# Designing a nanobody against the toxin RelE

The target is RelE, the toxin of a bacterial toxin–antitoxin addiction module. The binder is a nanobody, numbered sequentially along its chain and not by an antibody scheme. All structures and binding outcomes here are computed, and none comes from an assay.

Target sequence: MREIDITEECLEFIDKQDDRVSLKFFQLIEVIGEIKIVNSNFLKKLQSTQFYELRIKAGNEYRIVIFAIDHLNFAECTKAVCLCGFQKKGTKDYKKVIKQAERILEDYQKEK

Starting nanobody: QVQLVESGGGLVRTGGSLRLSCAASGSNSIILAAKWYRQAPGLQREWIATIIGSDYIEYASSVEGRFTGSRENEETVYLYLNNLEPEDTAVYYCEVFIFKDLKRYWGQGTQVTVSS

Modelled complex:
Amino acid sequence: MREIDITEECLEFIDKQDDRVSLKFFQLIEVIGEIKIVNSNFLKKLQSTQFYELRIKAGNEYRIVIFAIDHLNFAECTKAVCLCGFQKKGTKDYKKVIKQAERILEDYQKEK
Amino acid sequence: QVQLVESGGGLVRTGGSLRLSCAASGSNSIILAAKWYRQAPGLQREWIATIIGSDYIEYASSVEGRFTGSRENEETVYLYLNNLEPEDTAVYYCEVFIFKDLKRYWGQGTQVTVSS
């Protein structure tokens, strides 16, 4: 069991998408909260970063950047936070997304 | 307002089968996830199955291979109980997570009785 928090930034992104994306997002939030070892088709570590990405396919491809709060290994963490999302269109430069996620994480941790 | 209707319980002999149903009603009540539980007299409620969307189904080891969860549509889930034994006698409950309001609802339960 794992507690999953969602930032306002992430919710704003999801609210802009159609209901198919929102439905899939909340289903996958339930999966990553209930399952200790999440299939790499849904959740994958972003190499050379402190983040994971949640992978959503609902017509188009979407990604949610996730931070495992209390453990580096997602399987062992009991609390995680969804920081932001984006639509994946062809080749995506993750550097901008990672910088955005880092700023959001910093703000999230200061409010704690 | 979401209402949850459970059905399909009853009396069956050892080795028999039943199909339990859990249906959400109300305007557009899409089930994100459903869990099945059972509670025998004098015992704690026991988790038996989890169904999340179309992609994930998990069973308790006590029922794996005998019980099968499925979805009829976005508003209804089933639990097929096969090769029933007297120790499967319990009230069976579903808990559903609803997309519309992001809340969880419990059914009233349906009795399953397995006679020898």

The site is mainly a helical stretch of RelE from Asp19 to Glu34, with loop residues Ile35 and Phe42 nearby. It mixes hydrophobic side chains (Leu23, Phe26, Leu28, Val31) with polar and charged ones (Ser22, Lys24, Gln27, Glu30, Glu34). All three CDRs of the starting nanobody touch it. Each step changes the parent, meaning the best design so far, and is compared with it.

## 1. Asp55Phe

The binder's Asp55, in CDR2, forms a salt bridge with RelE's Lys24. With phenylalanine there, predicted affinity increases, and the variant becomes the parent. The ring lies against the target's Lys24, Gln27, Leu28, Val31 and Phe42. Covering this largely nonpolar patch is probably worth more than a charge pair that must compete with water.

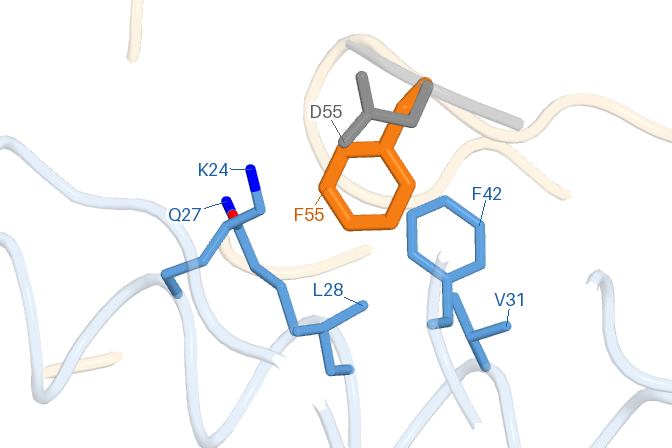
Asp55Phe beside RelE's Lys24, Gln27, Leu28, Val31 and Phe42, with the old side chain gray, the new one orange and target residues blue. Throughout, dashed lines are the polar contacts of just the one model drawn; a bond that most other predictions lack is treated as absent in the text.

## 2. Lys35Asp

In CDR1, the binder's Lys35 pairs with the target's Glu34. Reversing its charge is expected to reduce affinity sharply, so lysine stays. Asp35 finds no lasting contact, and the binder's Phe99 loses touch with RelE's Phe26. The likely cost is twofold: a salt bridge disappears, and a negative charge now faces an acidic part of the helix.

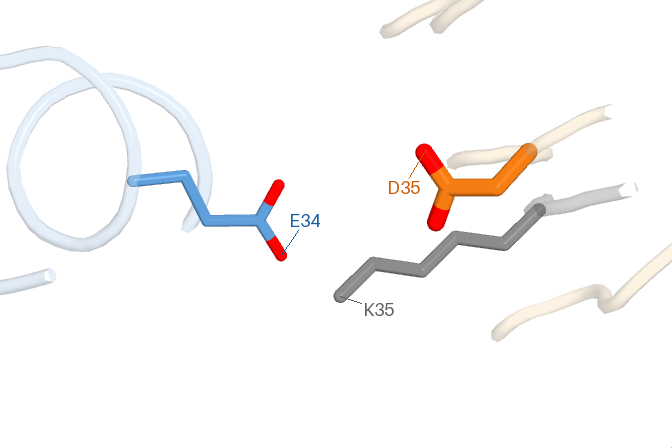
Lys35Asp shown with RelE's Glu34.

## 3. Leu32Gly

Leu32, also in CDR1, rests against the target's Leu23, Phe26 and Gln27. The predicted effect of glycine is strongly negative, and the parent is kept. The variant cannot be placed on RelE with confidence, so its contacts are unknown. Removing the side chain plausibly leaves a hydrophobic gap and loosens the loop.

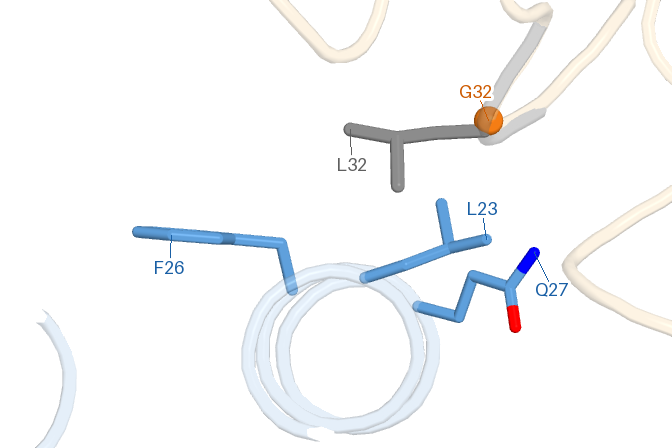
Leu32Gly, overlaid on the parent's pose, with RelE's Leu23, Phe26 and Gln27.

## 4. Leu32Met

Methionine now replaces the same leucine beside RelE's Leu23, Phe26 and Gln27. The variant is expected to be a weaker binder and is dropped. Met32 reaches the same target residues, but the binder's Phe97 no longer meets Glu30. A longer, more flexible chain may cost more to hold in place or may shift neighboring contacts.

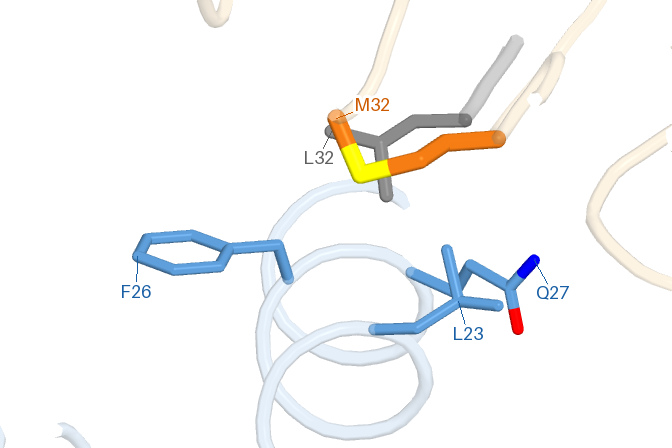
Leu32Met beside RelE's Leu23, Phe26 and Gln27.

## 5. Leu32Ile

This substitution swaps leucine for its isomer, again opposite the target's Leu23, Phe26 and Gln27. It is expected to enhance affinity and is carried forward. Ile32 keeps Phe26 and Gln27 but gives up Leu23, while the binder's Glu58 comes close to the like-charged Glu34 of RelE. These contacts do not explain the gain. Branching next to the backbone may suit the loop's shape better.

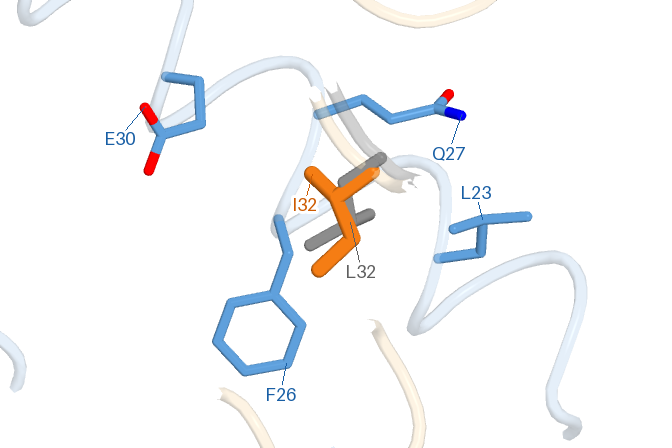
Leu32Ile with RelE's Leu23, Phe26, Gln27 and Glu30.

## 6. Tyr56Ile

In the parent, Tyr56 of CDR2 touches the target's Val31 and Ile35. With isoleucine, predicted affinity is essentially unchanged, and tyrosine is retained. Ile56 contacts only Val31, while the binder's Glu58 moves away from Glu34 and against Ile35. The ring seems dispensable here, although the shift of Glu58 could be offsetting a loss.

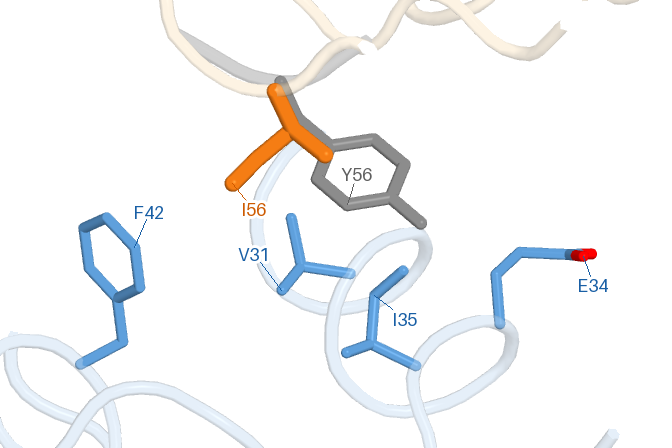
Tyr56Ile with RelE's Val31, Glu34, Ile35 and Phe42.

## 7. Phe99Asn

Phe99, in CDR3, spans RelE's Asp19, Ser22, Leu23 and Phe26. The asparagine variant is expected to be a much weaker binder and is set aside. Only the contact with Leu23 survives. A small polar amide probably cannot replace the broad surface that the ring lays over this end of the helix.

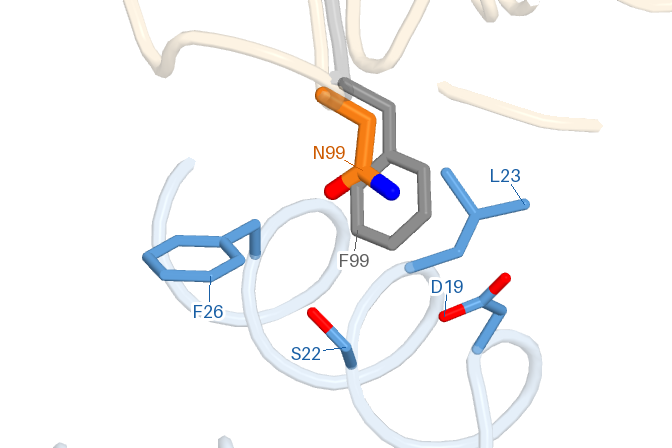
Phe99Asn beside RelE's Asp19, Ser22, Leu23 and Phe26.

## 8. Ile52Phe

The binder's Ile52, in CDR2, sits against the target's Gln27, Glu30 and Val31. Predicted affinity decreases with phenylalanine, so isoleucine remains. The ring loses Gln27 and extends toward Glu34 and Ile35, keeping Glu30 and Val31. The binder's Glu58 again leaves Glu34 for Ile35. Reaching farther does not mean fitting better, and the ring may be too bulky for this central position.

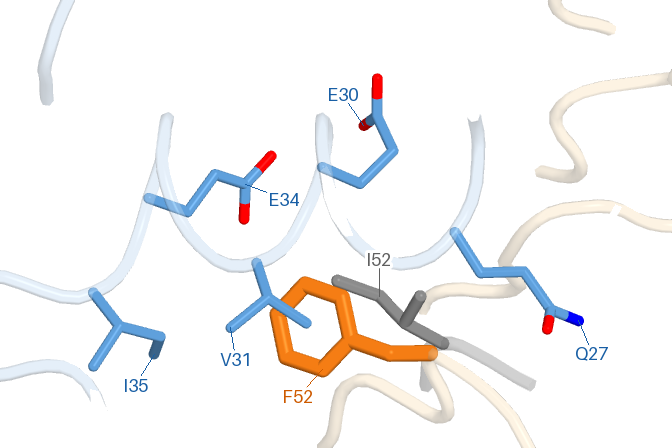
Ile52Phe with RelE's Gln27, Glu30, Val31, Glu34 and Ile35.

## 9. Ile30Leu/Glu58Tyr

Ile30 in CDR1 touches the target's Leu23, and Glu58 in CDR2 lies near its Glu34. The predicted effect of the paired substitutions is positive, and both enter the parent.

Leu30 still meets Leu23, while Tyr58 hydrogen-bonds to Glu34 and leans on Ile35. Elsewhere, the binder's Ile31 gains a backbone hydrogen bond to Gln27, its Ile32 reaches Glu30, and its framework Glu74 contacts Leu23. Trading charge repulsion for a hydrogen bond is an appealing explanation, but neither substitution is tested alone, so neither can take the credit.

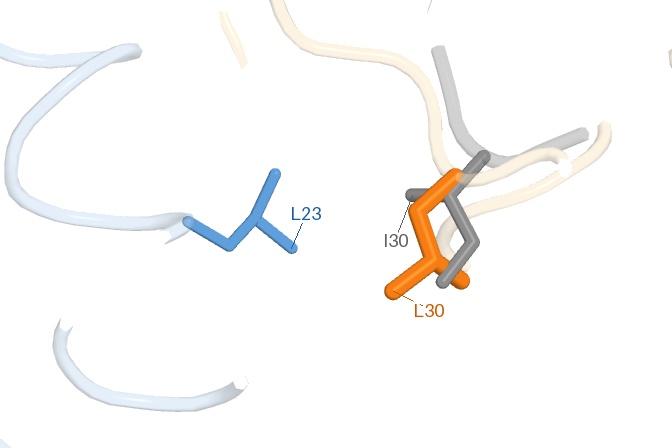
The Ile30Leu substitution of this pair, beside RelE's Leu23.

## 10. Phe55Glu

The parent's Phe55 covers RelE's Lys24, Gln27, Leu28 and Phe42. Glutamate is expected to reduce affinity and is not adopted. It forms a salt bridge with Lys24, and the binder's Tyr56 picks up Leu28. However, CDR1 loses the contacts from Leu30 to Leu23 and from Ile32 to Glu30, along with the Ile31 hydrogen bond. As in step 1, a charge pair appears to offer less than the ring.

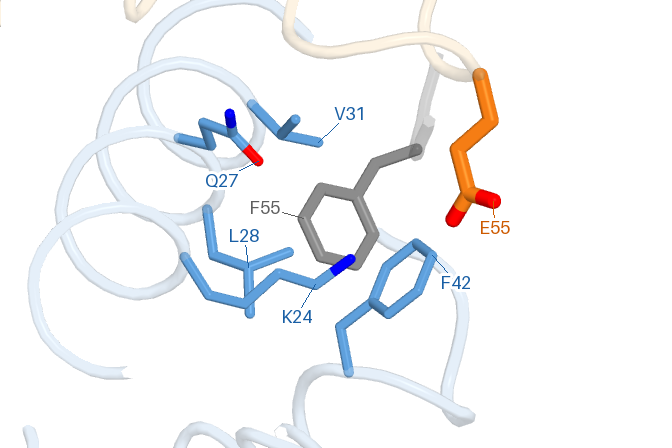
Phe55Glu with RelE's Lys24, Gln27, Leu28, Val31 and Phe42.

## 11. Phe55Val

Valine puts a smaller hydrophobic group in place of the ring that contacts the target's Lys24, Gln27, Leu28 and Phe42. Predicted affinity decreases, and Phe55 stays. Val55 has no persistent partner, and the binder also loses its Ile31 hydrogen bond and the contact between Ile32 and RelE's Glu30. Being nonpolar is apparently insufficient without the length to reach the patch.

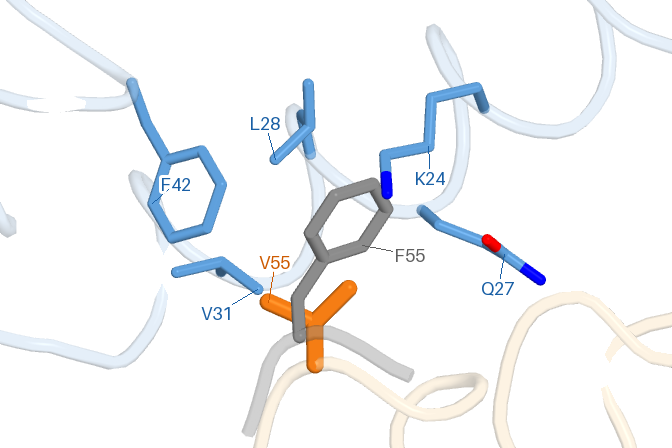
Phe55Val with RelE's Lys24, Gln27, Leu28, Val31 and Phe42.

## 12. Tyr56Arg

In the current parent, Tyr56 rests on the target's Ile35. The arginine variant is expected to be a far weaker binder and is discarded. Arg56 only grazes Ile35. The binder's Ala33 gains contact with Glu30, but CDR1 loses the same interactions as in step 10. Since isoleucine was tolerated in an earlier parent, the likelier problem is a long, charged side chain beside hydrophobic target residues, more than the missing ring.

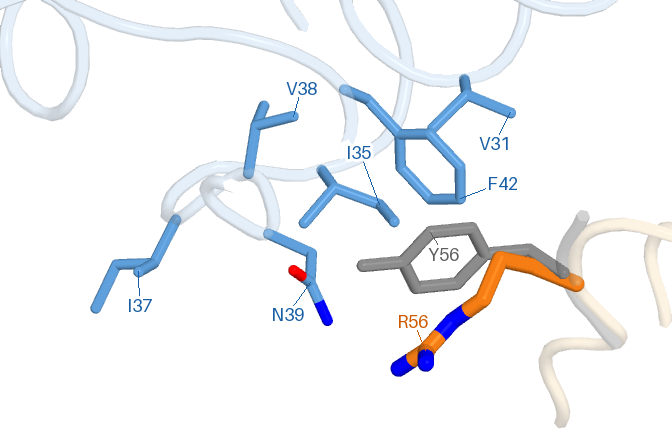
Tyr56Arg with RelE's Val31, Ile35, Ile37, Val38, Asn39 and Phe42.

## 13. Lys35Asn/Ile52Asn

The binder's Lys35 makes the salt bridge to Glu34, and its Ile52 contacts RelE's Gln27, Glu30 and Val31. With asparagine at both positions, predicted affinity decreases steeply, and the parent stands. No reliable binding pose emerges. Losing a charge pair and a hydrophobic contact together could account for this, but their shares cannot be separated.

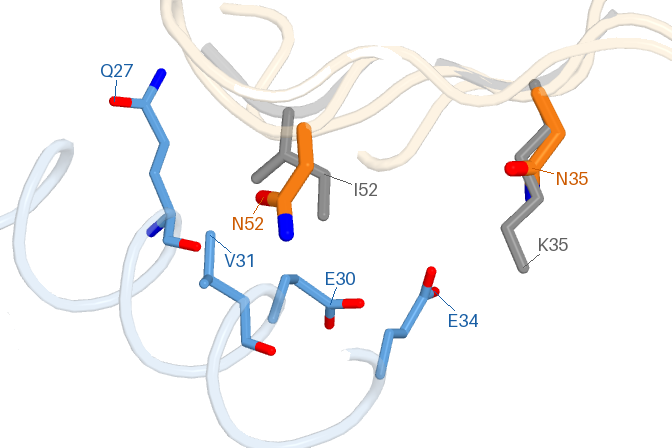
Lys35Asn/Ile52Asn, overlaid on the parent's pose, with RelE's Gln27, Glu30, Val31 and Glu34.

## 14. Phe55Asp

This step returns position 55 to its starting residue, replacing the ring next to the target's Lys24, Gln27, Leu28 and Phe42. The predicted effect is negative, so phenylalanine is kept. Asp55 does not recover its original salt bridge or hold any other contact. As with glutamate, the binder's Tyr56 reaches Leu28 and the same CDR1 interactions disappear. Every replacement of Phe55 disturbs CDR1, suggesting that the ring helps seat the whole nanobody.

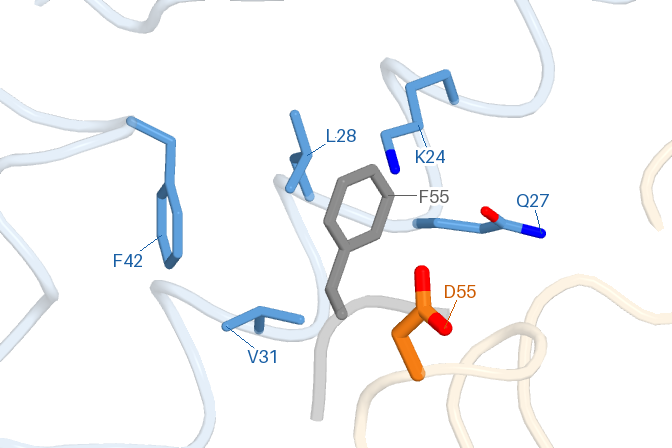
Phe55Asp with RelE's Lys24, Gln27, Leu28, Val31 and Phe42.

## 15. Phe99Gly

Glycine removes the CDR3 side chain that lies across RelE's Asp19, Ser22, Leu23 and Phe26. This is expected to reduce affinity greatly, and the substitution is rejected. Gly99 makes no stable contact with the target. Together with the asparagine result, this points to a need for a large nonpolar surface, though glycine may also make the loop more mobile.

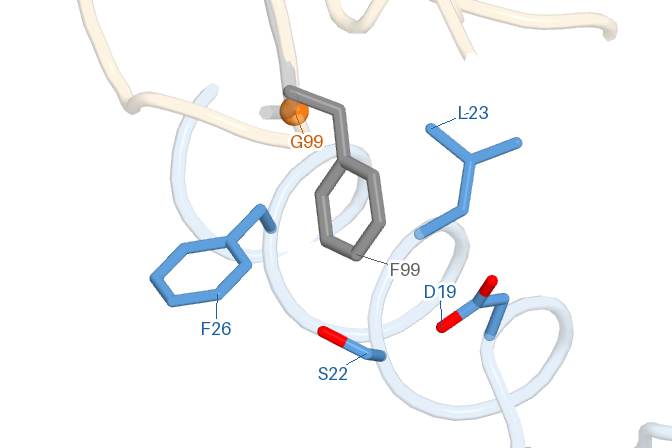
Phe99Gly beside RelE's Asp19, Ser22, Leu23 and Phe26.

## 16. Leu30Ala

The binder's Leu30 touches the target's Leu23. Shortening it to alanine leaves predicted affinity about the same, and the parent keeps leucine. Ala30 still reaches Leu23, so the extra bulk seems to add little. This hints that Tyr58 mattered more in step 9, although removing the original Ile30 could also have helped.

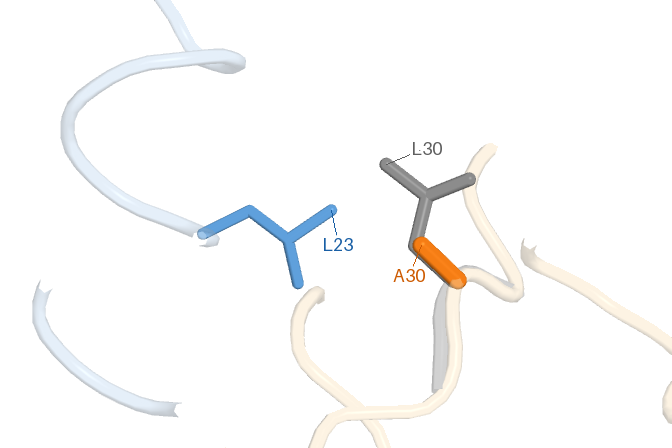
Leu30Ala beside RelE's Leu23.

## 17. Ile31Ser

Ile31 of CDR1 hydrogen-bonds through its backbone to RelE's Gln27. The predicted effect of serine is strongly negative, and isoleucine stays. The variant's position on the target is uncertain. Serine has the same backbone groups, so the hydrogen bond alone does not explain the loss. The isoleucine side chain may brace CDR1 in the shape needed to meet the helix.

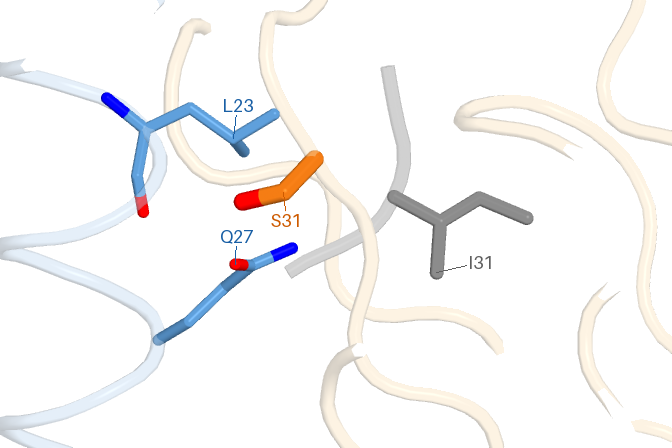
Ile31Ser, overlaid on the parent's pose, with RelE's Leu23 and Gln27.

## The resulting design

The best design is the parent from step 9, carrying Ile30Leu/Leu32Ile/Asp55Phe/Glu58Tyr. It is expected to be a much stronger binder than the starting nanobody, and its interface is modelled with confidence.

Final nanobody: QVQLVESGGGLVRTGGSLRLSCAASGSNSLIIAAKWYRQAPGLQREWIATIIGSFYIYYASSVEGRFTGSRENEETVYLYLNNLEPEDTAVYYCEVFIFKDLKRYWGQGTQVTVSS

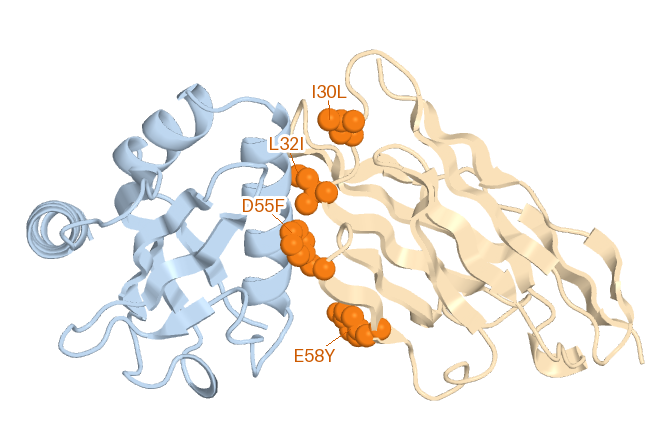
The final complex, with RelE pale blue, the nanobody pale orange and side chains that differ from the start as orange spheres.

## What RelE wants from a binder

The predictions favor well-fitted hydrophobic side chains along the helix. Phenylalanine suits binder position 99, over RelE's Leu23 and Phe26, and position 55, by its Leu28 and Phe42. Between them, isoleucine is the best residue tried at 32 and 52, both against the target's Gln27. Ile31 is also worth keeping, probably for loop shape. Position 56 accepts tyrosine or isoleucine, and position 30 accepts leucine or alanine.

At the acidic end of the site, the predictions favor Lys35 paired with RelE's Glu34. The binder's Tyr58 hydrogen-bonds to the same glutamate, though its benefit is not isolated. The modelled interface also includes Arg104 and Phe97 against the target's Glu30, Leu102 against Phe26, and framework Glu74 against Leu23 and Gln27. None of those binder positions is varied, so their importance remains open.

The computed results argue against an acid at binder position 35, acidic or short side chains at 55, arginine at 56, and small replacements at 31, 32 or 99. Methionine at 32 and phenylalanine at 52 are also disfavored, suggesting that shape matters as much as hydrophobicity on this helix.